Target, a type II toxin-antitoxin system HicA family toxin from Actinomycetes: MPVPSQPAHLSKHQRSTLRQIFQHPAGHNIGWRAVLSLLAAVGSAEERHDGKVAVTIGAQTEYFEPPRHKDITTQAVVNLRRMLTQTGYRADAAKPPAGSAP
Starting binder, an antibody Fv with heavy chain (HC) and light chain (LC): VH: QVQLVQSGAELKKPGASVKLSCKASGYTFTDSVISWVKQATGQGLEWIGEIWIEDDDTYYNEKFKGRATLTADKSTSTAYMELRSLRSEDSAVYFCARDPMESDDTIWGTGTTVTVSS VL: DIQMTQSPSSLSASVGDRVTITCKASDHIFGDLAWYQQKPGQAPRLLISGASTLHTGVPSRFSGSGTGKDYTLTISSLQPEDFATYYCQQSHRGPSTFGGGTKVEIK

Predicted structure:
């Protein structure tokens, strides 16, 4: 079975979302739909029975509430930034690091 | 004023190569992605590939990979597409399009007609 | 690759009609969809980005909607200048792909 772990090319919008997550200050208008799109490339998102979403990036899983409005909260941005950083993504990352999961 | 000015029409024989240019003005060249799109006469649009100007990263439609090469010259704000081993079905208008990194305000070039005939 | 199935391939309508064009993606594209208008001999012109964001200078009779795999361009009251071919484009996953186009003919 081929190894599915080869880095995927990020789309322009996925790359833009990644940059927005790393920008300072936190609290940018980052849409939940854009985050789900980015997660399709760098990790996964799985809806739970309780309505929360299990977000996995590398070996880390965190639970997020889908936003009441279309944009994620500042705290969600901070959490995603930390998870991405621990996996090797950076503020100017245009490409996934070597060995990133699809 | 954002503009993409493309090179003039090309007449080529099968087996030849062509290198098309796309000169940008009116914006910061490195803050964009340049895409190339083929449109054969009376046909739809087909994405060839893109070049990320800041990083020089290129991505190709597999259909054109191995024959198309995308490059850019930052000093002249010009993107290029070279298409090798031309065939009659490569006869088309070729567009470049600029996608800014920070918005969705796509601007298209004027197009270059390539005619490949025996 | 993500295939974009655009329908109809052509239509005829009268001035003032409501026109609806659809694009269906073969996989989820998360709203990463643009709509373009192309008149003969011209480059495509951006109408809608992000599935629903009207591009500056585009008349408000144009609107876009959709989620997941199913997206729609609507012209609420067709005008004579709207004679053109319309294309959708997904840019969620490389290679970027276009729908086959919809030729809108007046009358």
């Amino acid at each position: 079975m081929p190894v599915p772990s080869q880095p995927a090319h990020l789309s322009k919008h996925q790359r833009s979302t990644l940059r927005q997550i790393f920008q300072h200050p936190a609290g940018h208008n980052i849409g939940w739909r854009a985050v789900l799109s980015l997660l399709a490339a760098v990790g996964s998102a799985e809806e739970r029975h309780d309505g929360k979403v299990a977000v996995t990036i590398g070996a880390q899983t965190e639970y997020f509430e889908p936003p009441r409005h279309k944009d994620i909260t500042t705290q969600a941005v901070v959490n995603l930034r930390r998870m991405l950083t621990q996996t090797g993504y950076r503020a100017d990352a245009a490409k996934p690091p070597a060995g990133s999961a699809p | 004023q954002v503009q993409l000015v493309q090179s003039g029409a090309e007449l080529k024989k099968p087996g030849a190569s062509v290198k098309l240019s796309c000169k940008a003005s009116g914006y910061t060249f490195t803050d964009s992605v340049i895409s190339w799109v083929k449109q054969a006469t009376g046909q739809g649009l087909e994405w060839i590939g893109e070049i990320w100007i800041e990083d020089d990263d290129t991505y190709y439609n597999e259909k054109f990979k191995g024959r198309a090469t995308l490059t850019a010259d930052k000093s002249t704000s010009t993107a290029y597409m070279e298409l090798r081993s031309l065939r009659s079905e490569d006869s088309a208008v070729y567009f470049c399009a600029r996608d800014p990194m920070e918005s969705d305000d796509t601007i298209w070039g004027t197009g270059t007609t390539v005619t490949v005939s025996s | 690759d993500i295939q974009m199935t655009q329908s109809p391939s052509s239509l005829s309508a009268s001035v003032g009609d409501r026109v609806t064009i659809t694009c269906k993606a073969s996989d989820h594209i998360f709203g990463d969809l643009a709509w373009y208008q192309q008149k003969p001999g011209q480059a495509p012109r951006l109408l809608i980005s992000g599935a629903s964001t009207l591009h500056t200078g585009v008349p408000s009779r144009f609107s876009g909607s959709g989620t997941g795999k199913d997206y729609t361009l609507t012209i609420s009251s067709l005008q004579p200048e709207d004679f053109a071919t319309y294309y959708c484009q997904q840019s969620h996953r490389g290679p970027s792909t276009f729908g086959g186009g919809t030729k809108v003919e007046i009358k």

The binder sits on a helical face of the toxin running from His9 to Gln20, with a second helical stretch from Arg33 to Ala40 beside it and Ala94 and Lys95 at the edge. Much of this surface is basic: Lys12, Arg15, Arg19, Arg33 and Lys95. Leu36, Ala34 and Ala40 add a small greasy area.

In the starting model, HC covers the basic part. HC Asp55 and HC Asp57 form salt bridges with target Arg15, HC Asp57 also reaches Lys95, and HC Asp104 pairs with Lys12. HC Trp52 lies over Ser11, Lys12 and Arg15. LC covers the second stretch, with LC Phe30 against Leu36, Ser37 and Ala40, and LC Asp32 on His13.

The structures here are models, and every effect on binding is a computed judgement of how good the modelled interface looks; nothing has been measured. Binder residues carry an HC or LC label and are numbered straight along each chain, not by an antibody scheme.

## Step 1: HC E50R with LC G31D

Two mutations go in together. HC Glu50, in CDR-H2, has no steady contact with the target. LC Gly31, in CDR-L1, only grazes target Arg33. The first mutation swaps a negative side chain for a positive one; the second adds a negative charge.

If HC E50R and LC G31D are introduced into the binder, binding to the target is predicted to weaken by a large margin. The starting binder remains the working design. The model gives no trustworthy placement for either new side chain. A likely contributor is the extra positive charge of HC Arg50 beside an already basic surface, but the pair is not separated here.

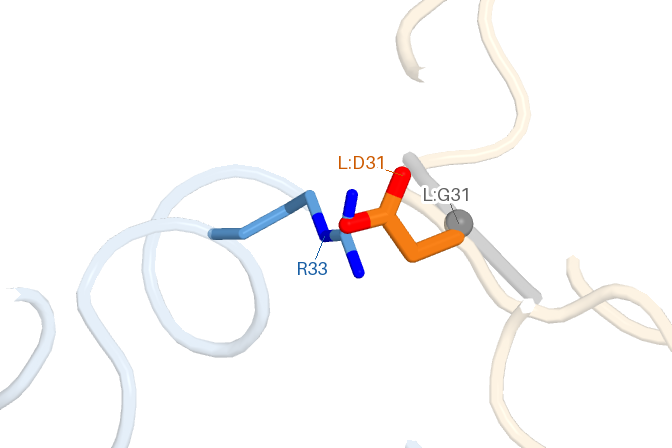
LC G31D near target Arg33, with the old side chain in gray, the new one in orange and the target residue in blue. Dashes in these pictures mark polar contacts in a single prediction; a bond that most other predictions lack is treated as absent in the text.

## Step 2: LC D32F

LC Asp32, in CDR-L1, hydrogen-bonds to target His13 and rests against it. The mutation replaces this small acid with a large, nonpolar aromatic ring.

When LC D32F is introduced into the working design, predicted binding to the target improves. The mutation is carried forward. LC Phe32 now packs against His13, Ala34 and Ser37, and the backbone of LC Gly50 gains a hydrogen bond to Arg33. Some HC contacts disappear: the HC Tyr59 bond to His9, and the packing of HC Asp99 on Lys12 and of HC Asp104 on His13. The likely reason for the gain is that the larger ring buries more surface between the two helical stretches than the acid did.

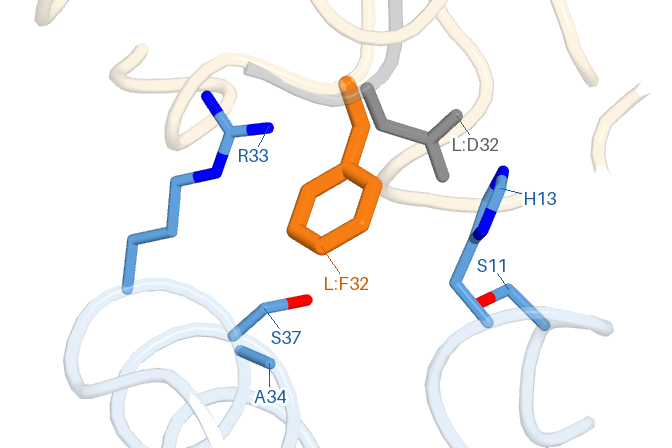
LC D32F with target residues Ser11, His13, Arg33, Ala34 and Ser37.

## Step 3: HC T58Q with LC G31Q

HC Thr58, in CDR-H2, makes no steady contact. LC Gly31 still only brushes target Arg33. Both become glutamine, which is longer, polar and uncharged.

The predicted outcome of HC T58Q with LC G31Q for engagement of the target is a loss. Neither mutation is kept. HC Gln58 still has no steady contact, while LC Gln31 packs on Arg33 and the backbone of LC Ser91 gains a hydrogen bond to Ser11. These added contacts do not explain the decline, and the two mutations cannot be told apart.

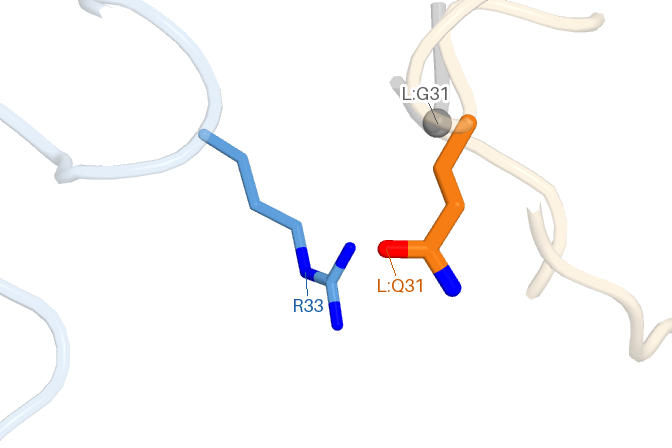
LC G31Q beside target Arg33.

## Step 4: LC F30S

LC Phe30, in CDR-L1, packs on target Leu36 and Ser37. Serine keeps a short polar side chain there and removes the ring.

All told, the LC F30S variant is predicted to bind the target far more weakly. The working design keeps LC Phe30. The new side chain has no placement that can be relied on, so there are no replacement contacts to read. The probable cause is the loss of nonpolar bulk over Leu36.

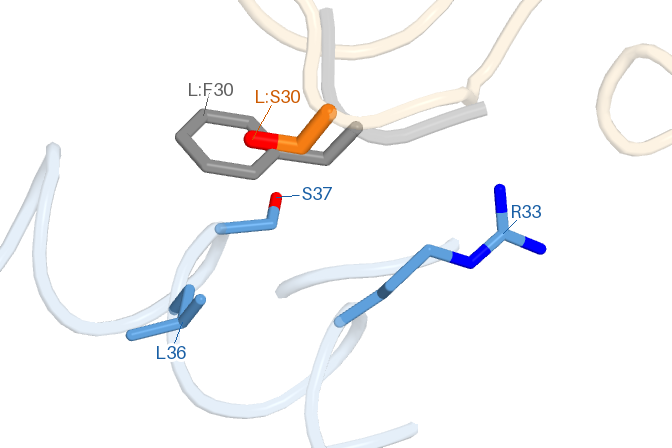
LC F30S with target residues Arg33, Leu36 and Ser37.

## Step 5: LC F30E

The same LC Phe30, with the same packing on Leu36 and Ser37, is now replaced by glutamate. This side chain is longer than serine and negatively charged, and target Arg33 is in the neighbourhood.

Variant LC F30E, predicted target affinity versus the working design: much lower. LC Phe30 stays. Again the model does not settle on a dependable position for the new residue. A charged group is probably a poor substitute for an aromatic ring next to Leu36, and the nearby arginine does not appear to make up for it.

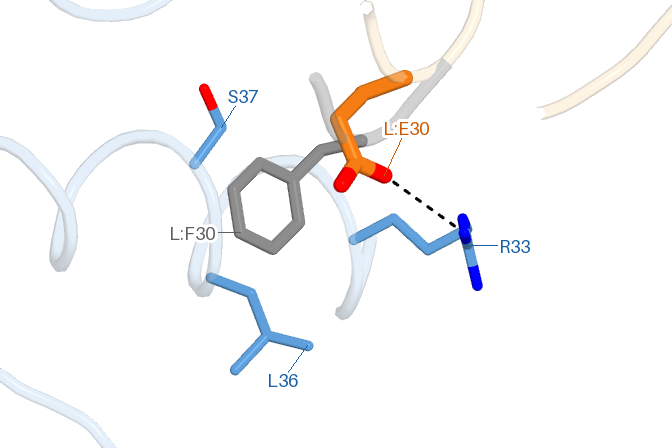
LC F30E with target residues Arg33, Leu36 and Ser37.

## Step 6: HC S103T with LC F30Y

HC Ser103, in CDR-H3, hydrogen-bonds to target Lys12 through its backbone. LC Phe30 packs on Leu36 and Ser37. Threonine adds a methyl group at the first position; tyrosine keeps the ring at the second and adds a hydroxyl.

If HC S103T and LC F30Y are introduced into the binder, binding to the target is predicted to improve. Both are carried forward. HC Thr103 keeps the backbone bond to Lys12. LC Tyr30 covers Leu36 and Ser37 and now reaches Ala40 too, while the backbone of HC Met101 gains a hydrogen bond to Ser16. Tyrosine probably suits this spot because it retains the aromatic surface, though the share owed to each mutation is unknown.

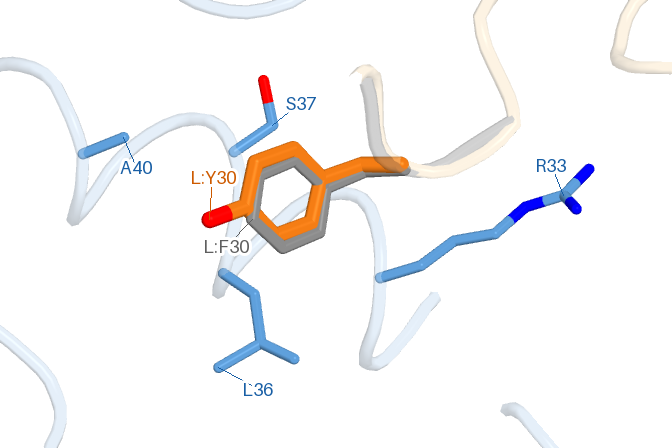
LC F30Y with target residues Arg33, Leu36, Ser37 and Ala40.

## Step 7: LC Y30R

LC Tyr30 packs on target Leu36, Ser37 and Ala40. Arginine is long enough to span the same area but ends in a positive charge.

When LC Y30R is introduced into the working design, predicted binding to the target declines sharply. LC Tyr30 stays. The arginine has no well-defined place in the model. The likely problem is the exchange of an aromatic ring for a charged chain over a partly nonpolar patch.

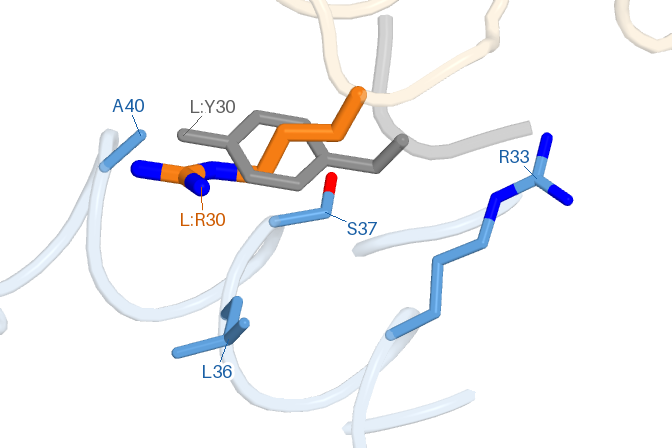
LC Y30R with target residues Arg33, Leu36, Ser37 and Ala40.

## Step 8: HC W52F

HC Trp52, in CDR-H2, packs on target Ser11, Lys12 and Arg15. Phenylalanine is still aromatic but smaller.

The predicted outcome of HC W52F for engagement of the target is an improvement, and the mutation is carried forward. HC Phe52 packs on His9, Lys12 and Arg15. Around it, HC Glu50 gains a hydrogen bond to His9, HC Asp57 packs on Lys95 and HC Met101 packs on Arg15. In exchange, the HC Glu54 salt bridge with Arg19 and the HC Asp57 bond to His9 are lost. A smaller ring may let the neighbouring HC residues settle closer to the target while still covering Lys12 and Arg15.

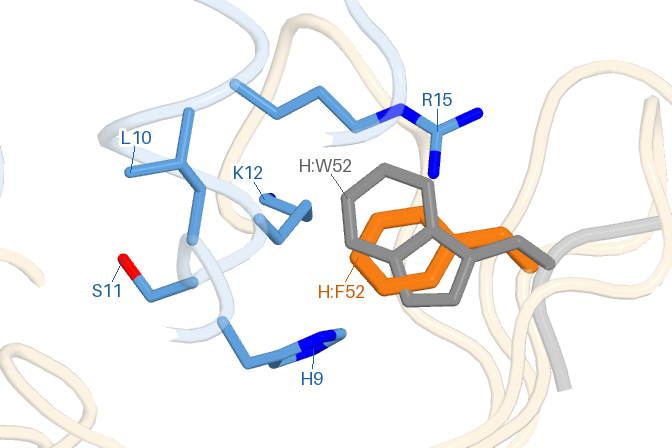
HC W52F with target residues His9, Leu10, Ser11, Lys12 and Arg15.

## Step 9: LC Y30R, now alongside HC Phe52

The mutation from step 7 is tried again in the updated working design. Here LC Tyr30 packs on target Leu36 and Ser37.

All told, the LC Y30R variant is predicted to bind the target far more weakly. LC Tyr30 is retained. This time the arginine is placed, and it still packs on Leu36 and Ser37. The backbone bonds from LC Gly50 to Arg33 and from LC His92 to Ser11 are gone. Touching the same residues is evidently not enough in the model; the charged chain probably covers the patch less well than an aromatic ring.

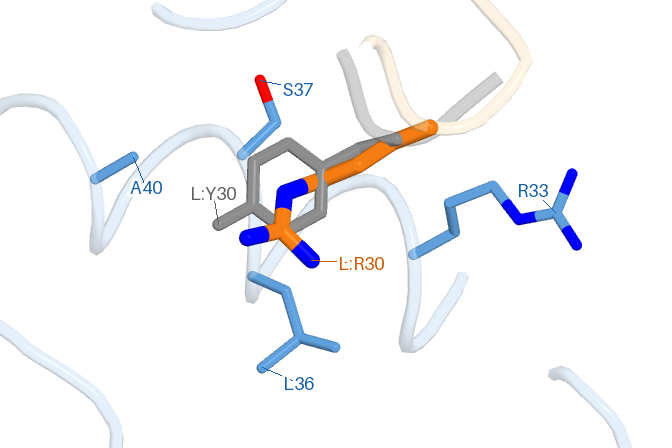
LC Y30R in the updated design, with target residues Arg33, Leu36, Ser37 and Ala40.

## Step 10: HC T103P with LC S91Y

HC Thr103 holds target Lys12 by a backbone hydrogen bond. LC Ser91, in CDR-L3, hydrogen-bonds to His13. Proline stiffens the HC loop, and tyrosine adds a large ring to the LC loop.

Variant HC T103P with LC S91Y, predicted target affinity versus the working design: much lower. Neither is adopted. HC Pro103 has no steady contact, and the HC Pro100 backbone bond to Lys12 also goes, as does packing by HC Asp57 on Lys95 and HC Met101 on Arg15. LC Tyr91 bonds to His13 through its backbone, and HC Asp99 gains packing on Lys12. Proline's rigid backbone may disturb the CDR-H3 contacts, but the tyrosine could share the blame.

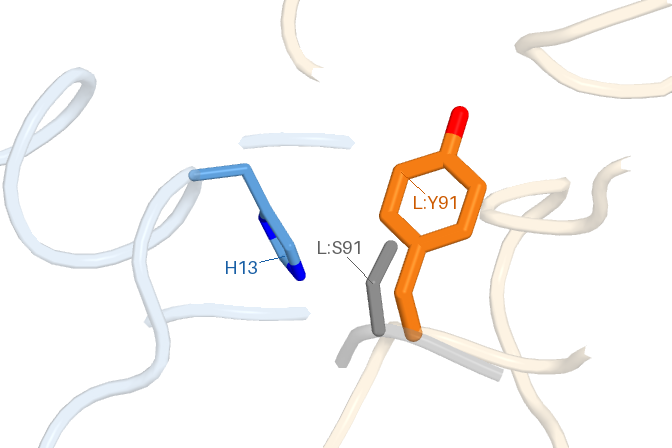
LC S91Y with target His13.

## Step 11: HC F52I

HC Phe52 packs on target His9, Lys12 and Arg15. Isoleucine is also nonpolar, but it is smaller and has no ring.

If HC F52I is introduced into the binder, binding to the target is predicted to weaken. HC Phe52 stays. HC Ile52 packs only on Arg15, and the LC Gly50 backbone bond to Arg33 is lost, although HC Glu54 regains its salt bridge with Arg19. The likely reason is that isoleucine lacks the broad aromatic face that covers His9 and Lys12.

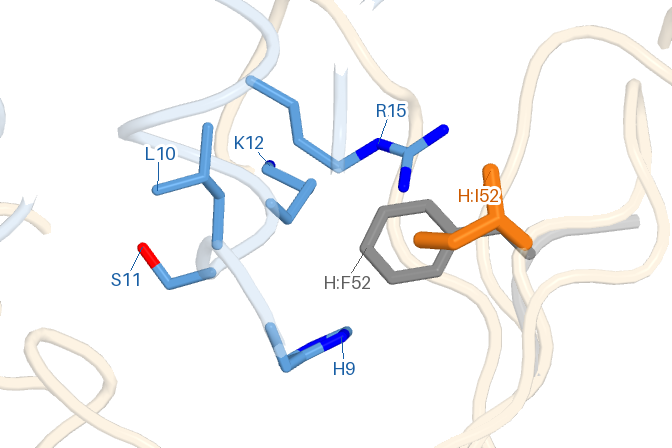
HC F52I with target residues His9, Leu10, Ser11, Lys12 and Arg15.

## Step 12: HC T103W with LC G50E

HC Thr103 makes its backbone bond to target Lys12, and LC Gly50, in CDR-L2, makes one to Arg33. The first position receives a bulky ring, the second a negative charge.

When HC T103W and LC G50E are introduced into the working design, predicted binding to the target holds steady. With no gain, the working design is unchanged. HC Trp103 keeps the backbone bond to Lys12, while LC Glu50 makes only light contact with His13 and Arg33. HC Glu54 pairs with Arg19 and HC Asp99 packs on Lys12, but HC Glu50 loses His9 and HC Glu102 loses its salt bridge with Arg19. These gains and losses may roughly cancel.

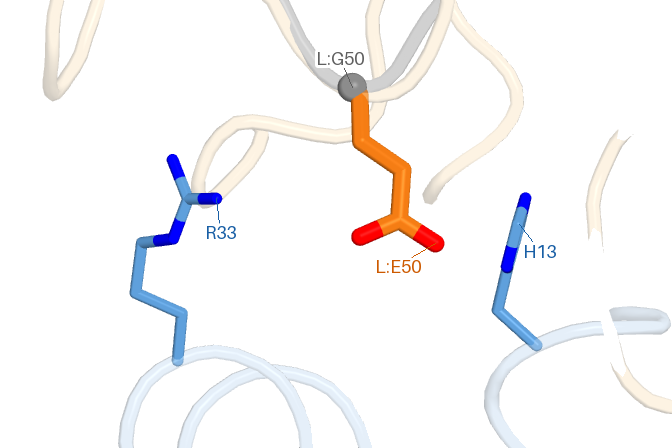
LC G50E with target residues His13 and Arg33.

## Step 13: LC G50M

LC Gly50 is mutated alone, from no side chain to a long, flexible, nonpolar one. Its backbone bond to target Arg33 is the contact at stake.

The predicted outcome of LC G50M for engagement of the target is no real change, so LC Gly50 is kept. LC Met50 lightly touches His13 and Arg33 in place of the backbone bond. LC Phe32 gains packing on Arg33, and HC Glu54 gains its salt bridge with Arg19. The new contacts plausibly offset the lost one.

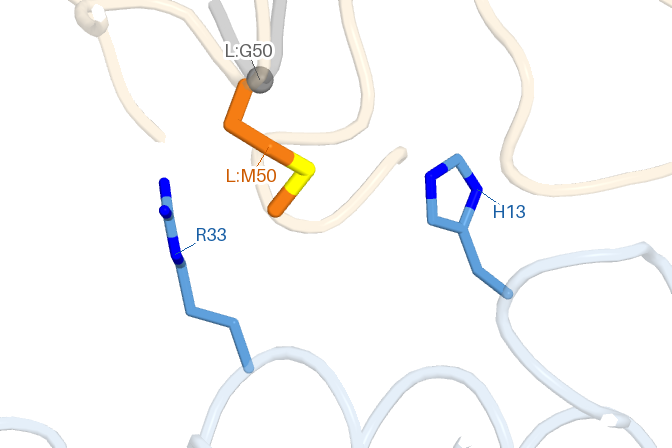
LC G50M with target residues His13 and Arg33.

## Step 14: HC E50N with LC G50T

HC Glu50 now hydrogen-bonds to target His9, and LC Gly50 bonds to Arg33 through its backbone. Asparagine shortens the HC side chain and removes its charge; threonine gives LC a small branched one.

All told, the variant with HC E50N and LC G50T is predicted to bind the target far more weakly. The working design stands. The whole binder shifts in the model. HC Asn50 has no steady contact, LC Thr50 packs on His13, and HC Val33 and HC Phe52 lose Lys12, with HC Phe52 also losing Arg15. HC Asp55 and HC Asp57 move onto His9, and HC Tyr59 onto Ala8. Losing the charged HC side chain may matter, but the shift cannot be assigned to either mutation.

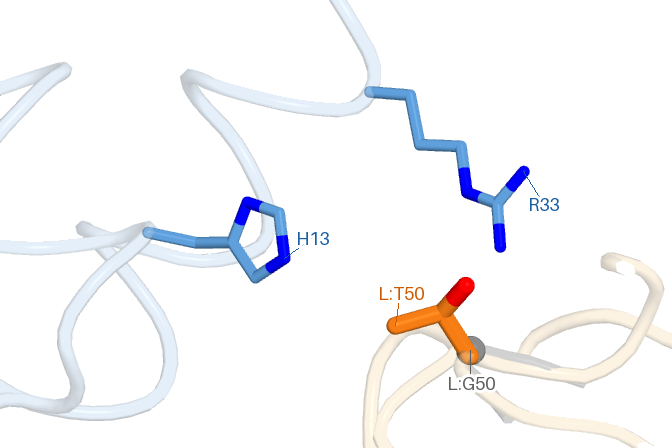
LC G50T with target residues His13 and Arg33.

## Step 15: HC F52W with LC F32D

Both positions return to their starting residues. HC Phe52 packs on target His9, Lys12 and Arg15; LC Phe32 packs on His13, Ala34 and Ser37.

Variant HC F52W with LC F32D, predicted target affinity versus the working design: much lower. Both phenylalanines remain. HC Trp52 packs only on Arg15, and LC Asp32 trades its packing for a hydrogen bond to His13. LC His92 gains a bond to Gln14, but HC Val33 loses Lys12, and HC Asp57 and HC Met101 lose Arg15. The reduced packing at both sites probably contributes.

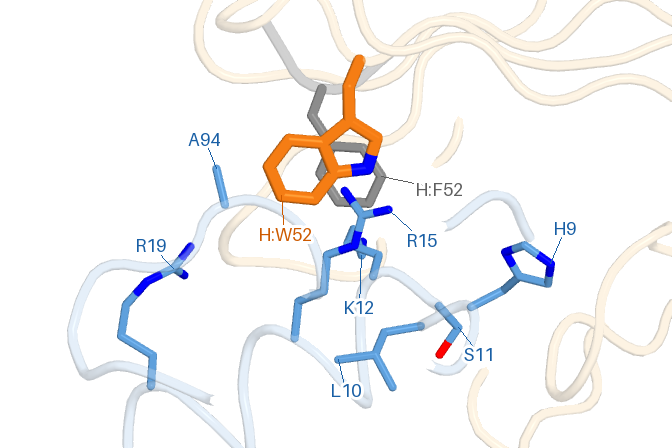
HC F52W with target residues His9, Leu10, Ser11, Lys12, Arg15, Arg19 and Ala94.

## Step 16: HC V33G

HC Val33, in CDR-H1, packs on target Lys12. Glycine removes the side chain altogether.

If HC V33G is introduced into the binder, binding to the target is predicted to weaken greatly. HC Val33 stays. HC Gly33 has no steady contact, HC Asp57 no longer packs on Lys95, and HC Glu102 loses its salt bridge with Arg19, while HC Glu54 gains one there. The likely reason is the loss of nonpolar bulk against Lys12, perhaps with a looser loop.

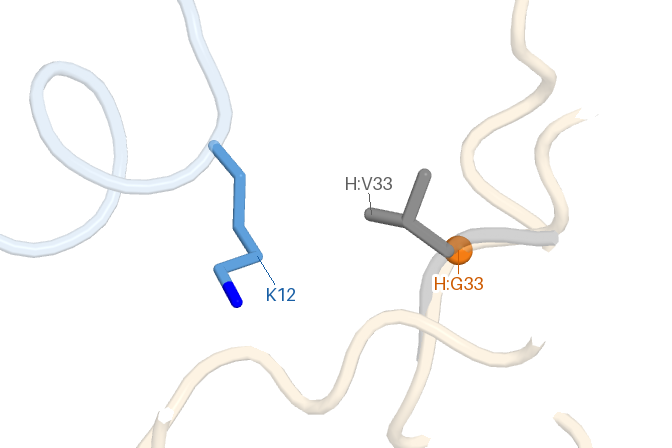
HC V33G with target Lys12.

## Step 17: HC F52I with HC D57N

HC Phe52 packs on target His9, Lys12 and Arg15. HC Asp57 forms salt bridges with Arg15 and Lys95. Isoleucine removes the ring, and asparagine removes the charge at nearly the same size.

When HC F52I and HC D57N are introduced into the working design, predicted binding to the target declines sharply. Neither is kept. HC Ile52 packs only on Arg15, HC Asn57 just grazes His9, Arg15 and Ala94, and the LC Gly50 backbone bond to Arg33 is lost. HC F52I alone gave a smaller predicted loss in step 11, so losing the negative charge between two basic residues probably adds to the damage.

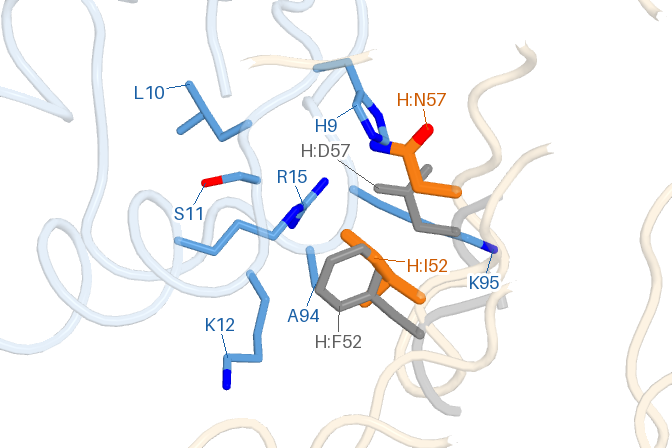
HC F52I and HC D57N with target residues His9, Leu10, Ser11, Lys12, Arg15, Ala94 and Lys95.

## The design that stands

The best design is the one reached at step 8. It differs from the start by LC D32F, LC F30Y, HC S103T and HC W52F, and is predicted to bind far better than the starting binder.

Final binder, heavy and light chains: VH: QVQLVQSGAELKKPGASVKLSCKASGYTFTDSVISWVKQATGQGLEWIGEIFIEDDDTYYNEKFKGRATLTADKSTSTAYMELRSLRSEDSAVYFCARDPMETDDTIWGTGTTVTVSS VL: DIQMTQSPSSLSASVGDRVTITCKASDHIYGFLAWYQQKPGQAPRLLISGASTLHTGVPSRFSGSGTGKDYTLTISSLQPEDFATYYCQQSHRGPSTFGGGTKVEIK

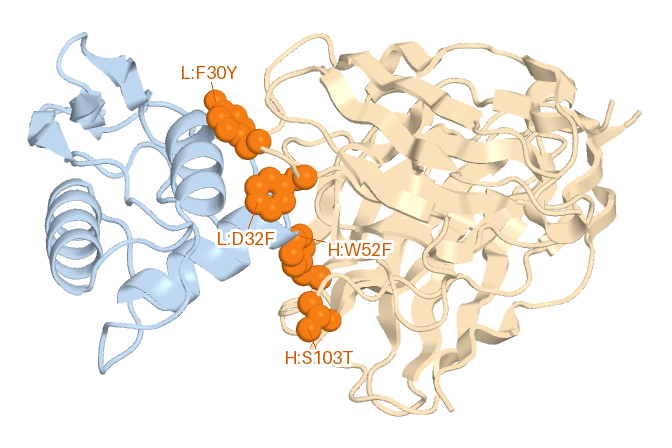
The whole final complex, with the target in pale blue, the binder in pale orange and the side chains changed from the start as orange spheres.

## What this target wants from a binder

The predictions favor aromatic side chains at three positions. LC 30 wants a ring over Leu36 and Ser37: phenylalanine and tyrosine both serve, while serine, glutamate and arginine all bring large predicted losses. LC 32 favors phenylalanine over aspartate, filling the space by His13, Ala34 and Ser37. HC 52 favors phenylalanine, with tryptophan and isoleucine both predicted to be weaker.

Around Lys12, Arg15, Arg19 and Lys95, the predictions favor keeping acidic HC side chains. HC Asp57 is the best supported, though its replacement was tried only together with HC F52I. HC Glu50 looks worth keeping as well: arginine and asparagine there both accompany large losses, each alongside an LC mutation. HC Val33 should keep its nonpolar bulk against Lys12.

HC 103 tolerates serine, threonine and probably tryptophan, all of which keep the backbone bond to Lys12; proline is best avoided, with the doubt that it came with LC S91Y. LC 50 is permissive: methionine makes little predicted difference, and glutamate seems tolerated beside HC T103W. At LC 31, neither aspartate nor glutamine helped, but both came with HC mutations, so glycine is simply the safer choice.